Tuning a nanobody against a DUF4258 protein

The starting design is a 119-residue nanobody (VHH), and it has no well-defined way of sitting on its target, a DUF4258 domain-containing protein from Synechococcales. Every structure and binding outcome here comes from computer models of the pair and is not a measurement.

Target sequence: MQFSQHALDKCALYGVNPELVQDALASGETFLDLNRGGSRARVFEFLDRPWVAVLTPDDARVITVYPTDQRTVEARRAGGRWLFLNR

Starting nanobody: QVQLVESGGGLVQAGGSLRLSCAASGYTFGLSAVGWYRQAPGKERELVAGISRKGTSTYYADSVKGRFTISRDNAKNTVYLQMNSLKPEDTAVYYCAANGATSRSLAYWGQGTQVTVSS

Computed backbone of the complex, before any changes:
């Protein structure tokens, strides 16, 4: 999966290796972001916390990555912004 | 416990319309997004339409844009799919699904309702 330059810049900002992030996100759970016109949010565990990778609709590129917390993930699911993709 | 039940499927001629319903119990639909998915024999299940918890955001697959409309009535815990201008290619089992509310990413699925569009 290709990282955009913005995603690489985020990895540098957070002090994380993009290759390790790419390995971790492969086992993540993907949601459709109903507010972003078909963009996908992949939630994955990395460095003992949840992270989000924003993906292009074809799953070919990582647009950005960021760390988050379990409470935010649960709020996005419960608020109905993210829709589970069965893949 | 969340239970989802689809209804409204059937046999219809091309150009016709059907309205599918997805009724939920256990959780209100106001707690999660709901999607309509379809699966034709020998094909992967695909998302055709989605609606946010409050109904303010919707999504449509390109193959159904302009023909299908998703809506919800949170007072009745029900999500609808209005299907107009139906084509033989829309023939499939239609499922509704909602997100799980917990940190584990459980999706709640219905049993499905058959839609058959004859030419």
């Amino acid at each position: 999966m290709q990282f955009s330059q913005h995603a690489l810049d985020k990895c540098a900002l957070y002090g994380v290796n993009p290759e390790l992030v790419q390995d971790a996100l492969a086992s993540g759970e993907t949601f459709l972001d109903l507010n972003r016109g078909g963009s996908r949010a992949r939630v994955f565990e990395f460095l003992d916390r949840p992270w989000v990778a924003v993906l292009t609709p074809d799953d070919a590129r990582v647009i950005t990555v960021y760390p988050t917390d379990q409470r935010t993930v649960e709020a996005r699911r419960a608020g109905g912004r993210w829709l589970f993709l069965n893949r | 416990q969340v239970q989802l039940v689809e209804s409204g499927g059937g046999l219809v001629q091309a150009g016709g319309s059907l309205r599918l319903s997805c009724a939920a119990s256990g959780y209100t639909f106001g707690l999660s997004a709901v999607g309509w998915y379809r699966q034709a024999p020998g094909k992967e299940r695909e998302l055709v339409a989605g609606i946010s918890r409050k109904g303010t955001s919707t999504y449509y697959a390109d193959s159904v844009k302009g023909r299908f409309t998703i809506s919800r009535d949170n007072a009745k815990n029900t999500v609808y799919l209005q299907m107009n201008s139906l084509k033989p290619e829309d023939t499939a089992v239609y499922y509704c699904a909602a997100n799980g509310a917990t940190s584990r990413s459980l999706a709640y699925w219905g049993q499905g309702t058959q839609v058959t569009v004859s030419s």

Residues are numbered sequentially along each chain, without an antibody numbering scheme. All changes are in the nanobody's binding loops, CDR1 to CDR3. Each mutant is built from, and compared with, the best design so far, called the template.

1. What do G50W in CDR2 and T102E in CDR3 do? Prediction: the mutant ranks worse. One change adds a large aromatic ring and the other a negative charge, but neither design settles into a reliable pose, so there are no contacts to explain the drop. The starting design remains the template.

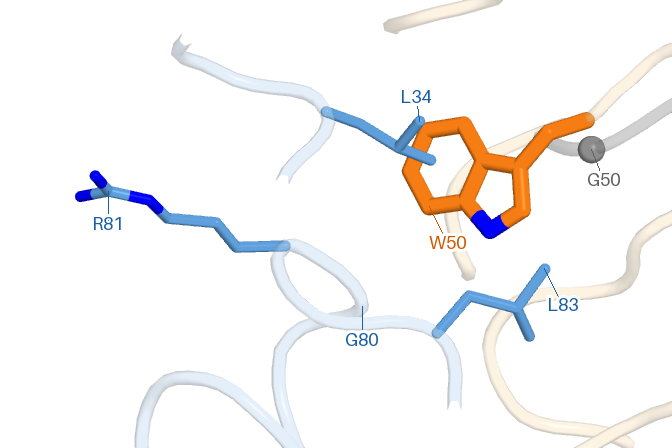
G50W near target Leu34, Gly80, Arg81 and Leu83, with the old side chain gray, the new one orange and target residues blue, as in all close-ups. Dashes in these pictures mark polar contacts in a single prediction; only those that persist from model to model count as bonds in the text.

2. How about S52N in CDR2, with S103P and A107D in CDR3? Prediction: this mutant scores above the template, and all three changes are kept. A defined pose now appears. Asp107 forms salt bridges with the target's Arg77 and Arg87 and lies against its Phe84, while Asn52 rests on target Leu34. Pro103 makes no lasting contact. An acid suits those arginines, though the gain belongs to the trio.

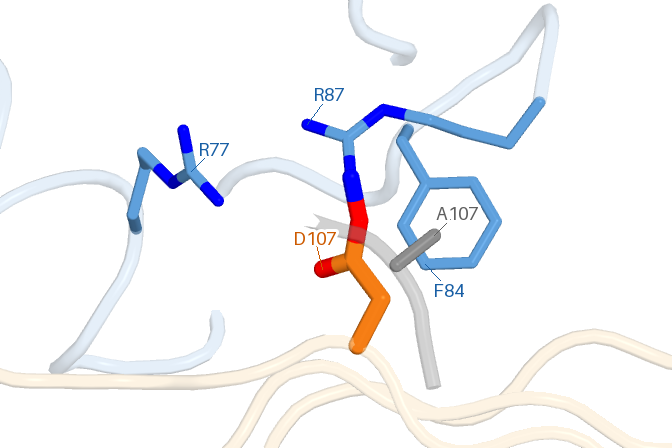
A107D with target Arg77, Phe84 and Arg87.

3. What follows from S32I and A33Q in CDR1, plus N52Y? Prediction: a far weaker binder is expected. In the template, Ser32 grazes target Arg77, Ala78 and Gly80, Ala33 fits against Gly80 and Leu83, and Asn52 meets Leu34. All three replacements are larger and the pose becomes uncertain, which suggests crowding.

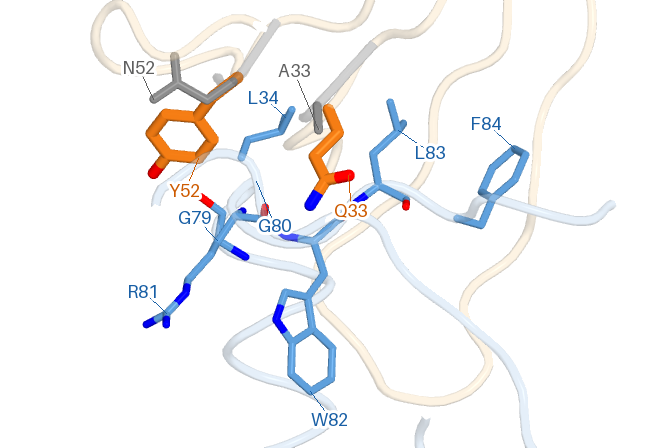
N52Y and A33Q laid onto the template's pose, near target Leu34, Gly80 and Leu83.

4. What about Y59W in CDR2 and N99L in CDR3? Prediction: the pair ranks far better and enters the template. Trp59 covers target Leu32, as the tyrosine did. Asn99 hydrogen-bonded to the backbone of target Trp82 and touched Phe84; leucine gives up that bond and nestles among Phe31, Arg77, Trp82, Leu83 and Phe84. A nonpolar side chain plausibly suits this largely hydrophobic patch. Binder Ala33, Arg53 and Pro103 also gain packing against target Arg81, Gly80 and Gln70, respectively.

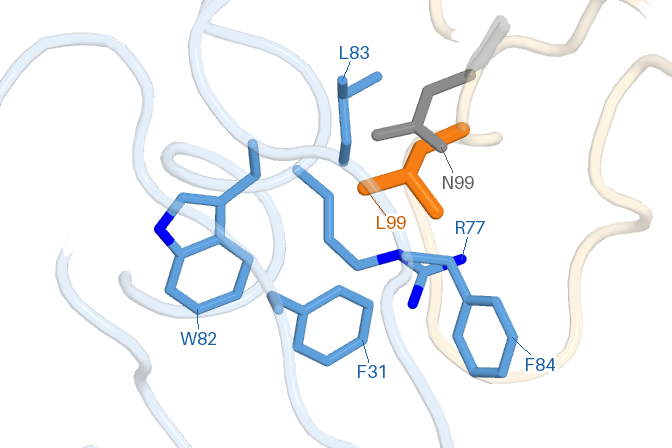
N99L with target Phe31, Arg77, Trp82, Leu83 and Phe84.

5. How do A33L, R53Y and S57F fare? Prediction: they score far below the template. Ala33 sits against target Gly80, Arg81 and Leu83. In CDR2, Arg53 hydrogen-bonds to the backbone of Gly79 and Gly80, and Ser57 brushes Leu34 and Asn35. With bulky hydrophobic groups at all three positions, no dependable pose remains, perhaps because these target loops leave little room.

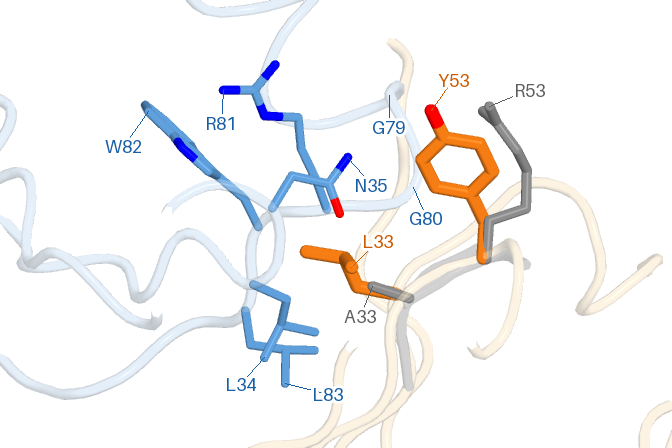
A33L and R53Y overlaid on the template's pose, beside target Gly79, Gly80, Arg81 and Leu83.

6. And A33D, S57N and P103F together? Prediction: the combination is very harmful. The template's Ala33 contacts, Ser57's light touch on target Leu34 and Asn35, and Pro103's contact with Gln70 give way to an unsettled complex. Burying a charge beside target Leu83 could be costly, but the other changes may contribute.

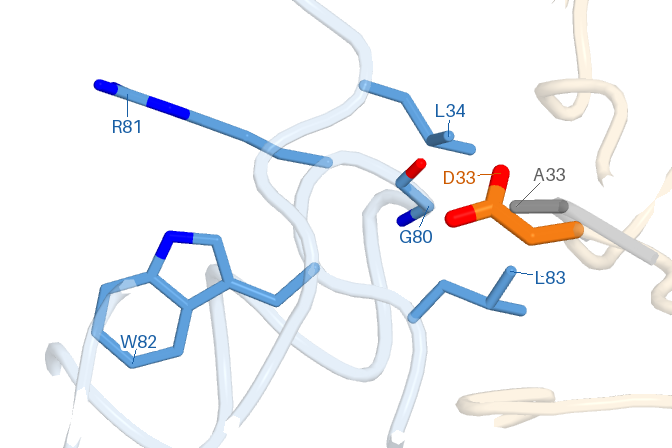
A33D with target Gly80, Arg81 and Leu83.

7. What happens with S57N and L99N? Prediction: the mutant ranks worse. Asn57 gains hydrogen bonds to target Asn35 and the Leu34 backbone. Asn99 bonds to the backbone of Trp82 and Phe84, but lacks leucine's packing on Phe31, Arg77 and Trp82. Elsewhere, binder Arg45 and Ala97 gain contacts, while Asn52 and Arg53 lose hydrogen bonds to target Asn35 and Gly80. The new polar contacts apparently do not repay what is lost.

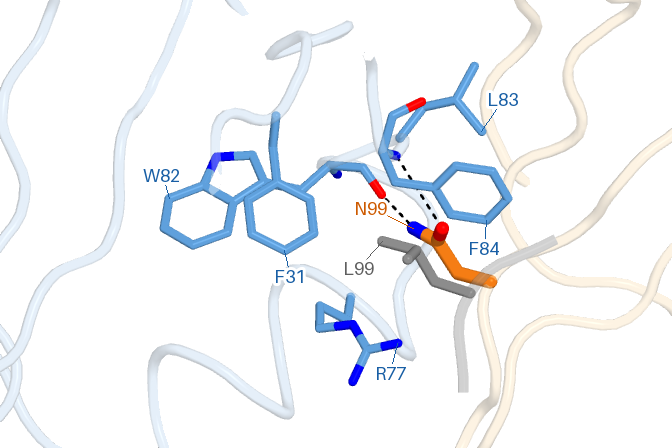
L99N with target Phe31, Arg77, Trp82, Leu83 and Phe84.

8. What is the effect of G100N and A101P in CDR3? Prediction: a stronger binder is expected, and this becomes the template. Asn100 keeps glycine's backbone hydrogen bond to target Arg77. Pro101 trades alanine's bond to Arg77 for packing on helical Ala78. Binder Thr102 also loses its bond to Arg77, and Pro103 shifts from Gln70 to Glu74 and Arg77. The contacts alone do not explain the gain; replacing glycine and adding proline may stiffen the loop in a useful shape.

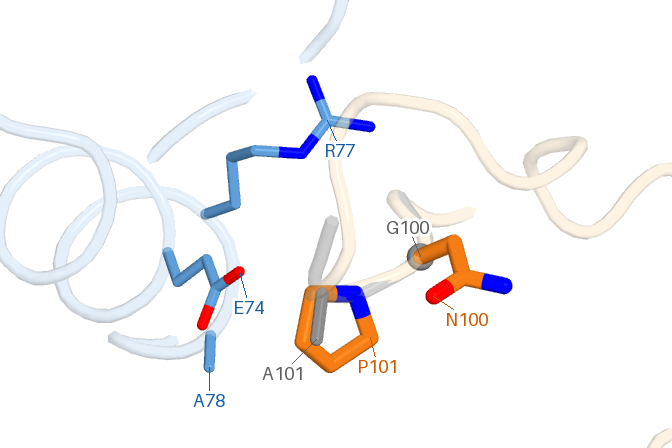
A101P and G100N with target Glu74, Arg77 and Ala78.

9. Where do L99N and P103S land? Prediction: far below the template. Asn99 hydrogen-bonds to the backbone of target Arg77 and Trp82 but gives up the aromatic packing. Ser103 makes no stable contact, whereas proline lay on Glu74 and Arg77. Binder Asn100 and Pro101 lose their hold on the same helix, despite new contacts from Asp107 and Trp109 elsewhere. As in mutant 7, asparagine seems a poor substitute for leucine.

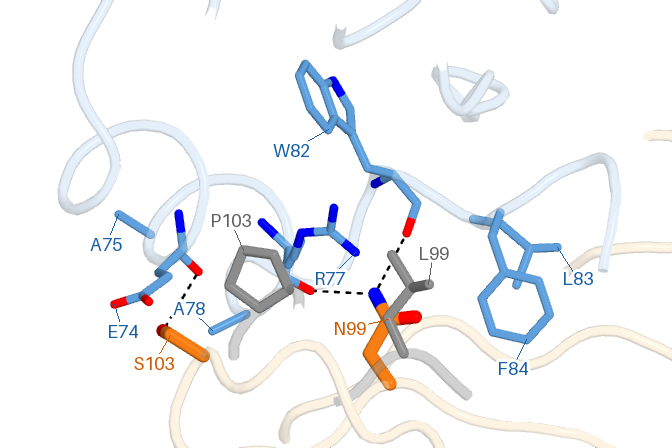
L99N and P103S with target Glu74, Arg77, Trp82 and Phe84.

10. What comes of G50L, R53F and S57H, all in CDR2? Prediction: this mutant ranks far worse. Gly50 only skims target Leu34 and Leu83, Ser57 skims Leu34 and Asn35, and Arg53 bonds to the Gly79 and Gly80 backbone. The mutant has no clear placement, so a light contact need not mean there is space to fill.

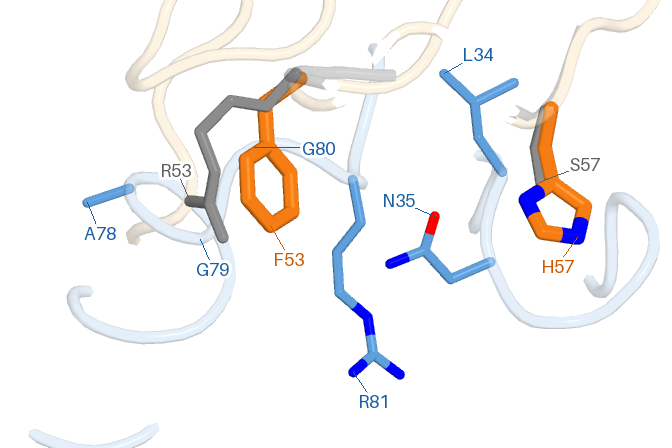
R53F and S57H laid onto the template's pose, near target Leu34, Asn35, Gly79 and Gly80.

11. What do V34T in CDR1 and S57G in CDR2 bring? Prediction: a much weaker binder is expected. Locally little moves: Thr34 grazes target Leu83 as valine did, and Gly57 still brushes Leu34, though no longer Asn35. Farther off, binder Leu47 leaves target Leu85, Ala33 leaves Arg81, and Asp107 swaps Arg77 for Arg87 and Phe84. The changes may act indirectly, through loop shape.

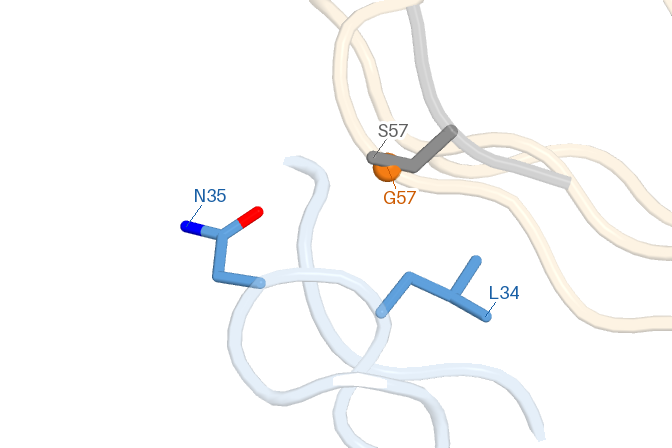
S57G with target Leu34 and Asn35.

12. How does a mutant with A33N, R53L and P101N compare? Prediction: it scores far below the template. The changes disturb Ala33's fit at target Gly80, Arg81 and Leu83, Arg53's hold on Gly79 and Gly80, and Pro101's seat on Ala78. No convincing pose survives. All three face one short stretch of the target, and their effects cannot be separated.

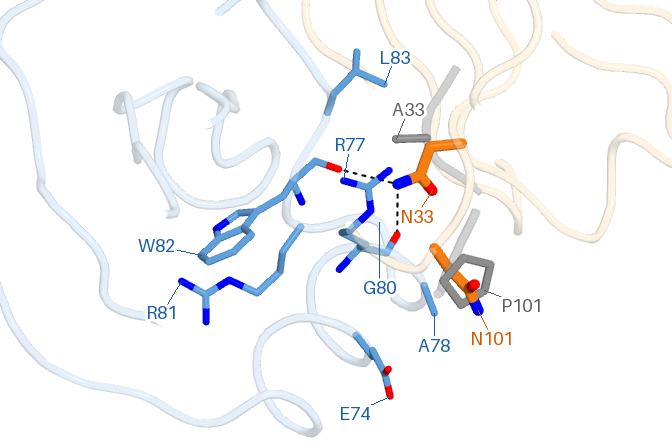
A33N and P101N with target Arg77, Ala78, Gly80, Arg81 and Leu83.

13. What about W59Y, L99D and P101A? Prediction: the set is strongly harmful. Tyr59 still meets target Leu32, and Ala101 touches Glu74 and Arg77 as well as Ala78. Asp99 forms salt bridges with Arg77 and Arg87 and keeps Phe84, but abandons Phe31 and Trp82. Binder Asn100 also loses its bond to Arg77. Charge pairing probably cannot replace hydrophobic packing at position 99, though a looser CDR3 may matter too.

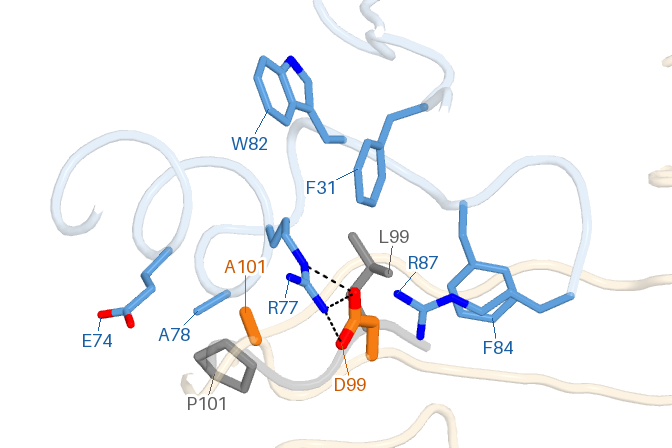
L99D and P101A with target Phe31, Arg77, Ala78, Trp82, Phe84 and Arg87.

14. How do N52Y and W59M perform? Prediction: they rank far worse. Asn52 lies on target Leu34 and hydrogen-bonds to Asn35, while Trp59 covers Leu32. Tyrosine may be too large for the first site, and methionine lacks a broad, flat ring for the second. As in mutant 3, which also carries Tyr52, the pose is unresolved.

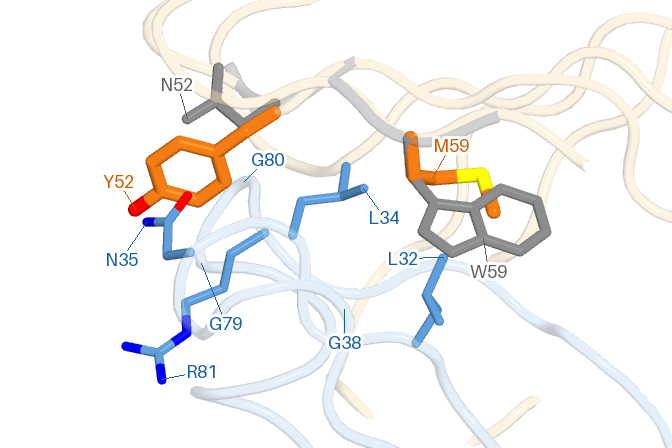
N52Y and W59M overlaid on the template's pose, with target Leu32, Leu34 and Asn35.

15. What results from L31N in CDR1 with W59T? Prediction: binding is expected to be far weaker. Leu31 makes only glancing contact with target Ala78 and Gly80, whereas Trp59 rests on Leu32. With smaller or more polar residues in their place, the nanobody finds no reliable position. Losing the aromatic cover on Leu32 is a plausible cause, although L31N is not tested alone.

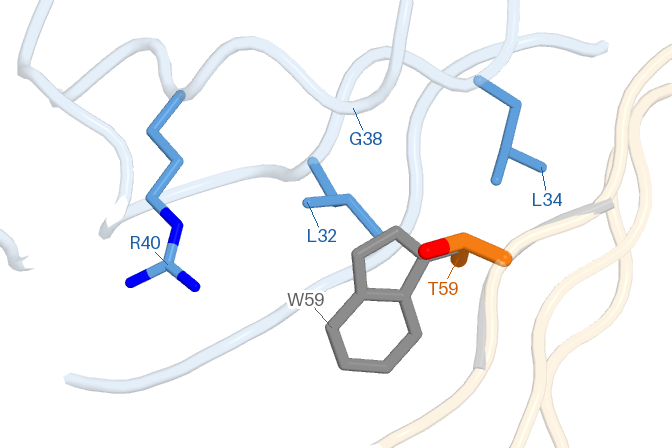
W59T laid onto the template's pose, near target Leu32, Leu34, Gly38 and Arg40.

16. What do V34F and G35D in CDR1 do alongside D107Y? Prediction: the mutant falls far below the template. Val34 and Gly35 lie at the edge of target Leu83, and Asp107 pairs with Arg77. The changes add bulk and charge near the leucine and remove the arginine's acidic partner. Any of these could account for the loss of a defined pose.

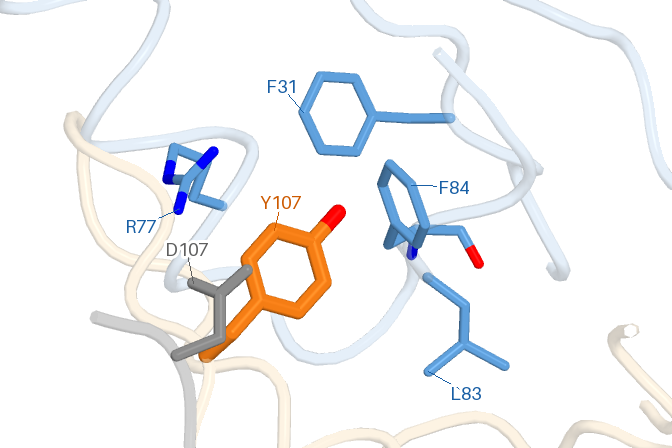
D107Y overlaid on the template's pose, with target Phe31, Arg77, Leu83 and Phe84.

17. And A33W with P103Q? Prediction: this pair is very harmful. Tryptophan replaces a lone methyl group tucked against target Gly80, Arg81 and Leu83, and glutamine replaces the proline on Glu74 and Arg77. The pose becomes uncertain, as with every replacement tried for Ala33, which suggests a tight space there.

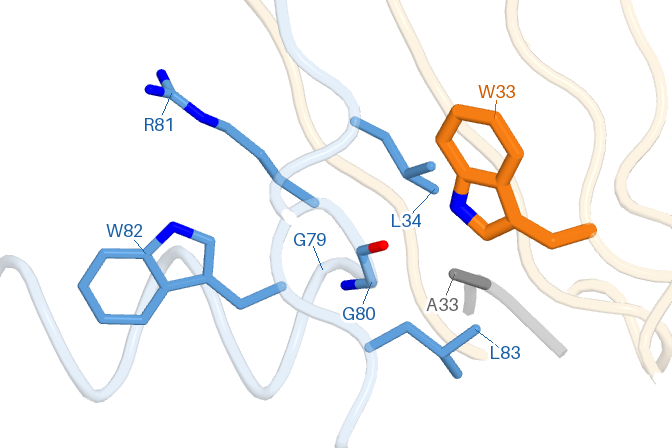
A33W with target Gly80, Arg81, Trp82 and Leu83.

18. How do I51L and N52D in CDR2 rank? Prediction: far worse than the template. Ile51 scarcely reaches target Leu34 and Leu83, while Asn52 touches Leu34 and bonds to Asn35. Both swaps preserve size, yet no trustworthy pose remains. Aspartate adds charge and cannot donate a side-chain hydrogen bond, and leucine's different branching might shift the loop.

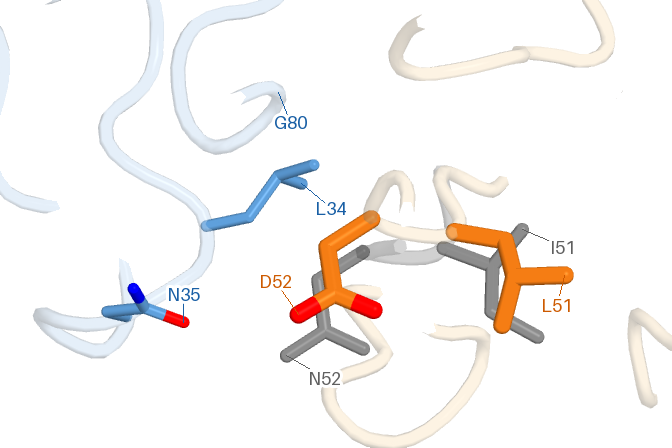
N52D and I51L with target Leu34, Asn35 and Gly80.

19. What happens with P103Y and L106P in CDR3? Prediction: the mutant scores above the template, and both changes are kept. Pro103 lay on target Glu74 and Arg77. Tyrosine stretches along Gln70, Val73 and Glu74, makes a backbone hydrogen bond to Glu74, and hydrogen-bonds to Glu45 on a strand. Binder Arg104 gains a salt bridge to Glu45 too. Position 106 has no persistent contact before or after, so any contribution is probably through loop shape.

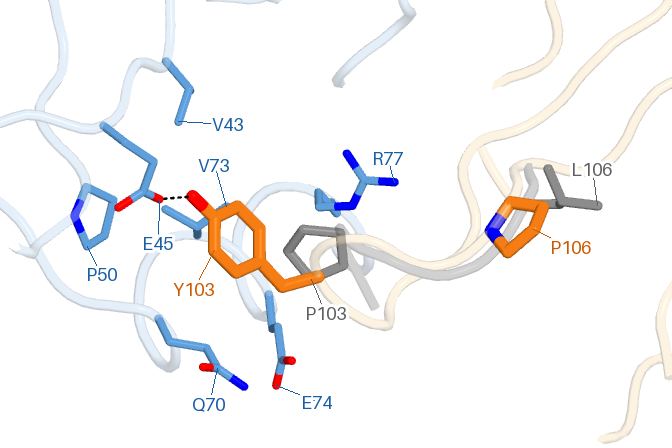
P103Y and L106P with target Glu45, Gln70, Val73, Glu74 and Arg77.

Mutant 19 is the best design overall. It ranks far better than the start and has a confidently predicted interface, carrying S52N, Y59W, N99L, G100N, A101P, S103Y, L106P and A107D.

Final nanobody: QVQLVESGGGLVQAGGSLRLSCAASGYTFGLSAVGWYRQAPGKERELVAGINRKGTSTWYADSVKGRFTISRDNAKNTVYLQMNSLKPEDTAVYYCAALNPTYRSPDYWGQGTQVTVSS

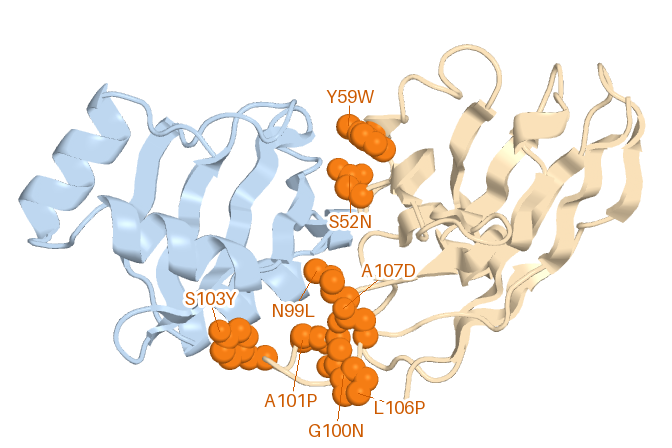
The whole final complex, with the target pale blue, the binder pale orange and side chains that differ from the start as orange spheres.

So what does this target want? Since the changes come in groups, single-position preferences are inferences. The predictions favor a hydrophobic leucine at binder position 99, among target Phe31, Arg77, Trp82 and Phe84, with framework Tyr37 and Leu47 meeting Phe84 and Leu85. Along the target helix, they favor Asn100 and Pro101 in a probably stiffened CDR3, and an acid at 107 for Arg77. Target Glu45 is served by Arg104 and by tyrosine at 103, whose ring packs on the helix while its hydroxyl can hydrogen-bond.

In the other loops, the predictions favor a small alanine at 33, a neutral amide at 52 for target Leu34 and Asn35, Arg53 against Gly80, a modest serine at 57, and a large aromatic at 59 over Leu32. They disfavor enlarging Ala33, crowding CDR2 at 50, 52 or 57, putting hydrophobic residues at 53, and shrinking Trp59. They also disfavor polar or charged residues at 99, even when these bring new hydrogen bonds or salt bridges.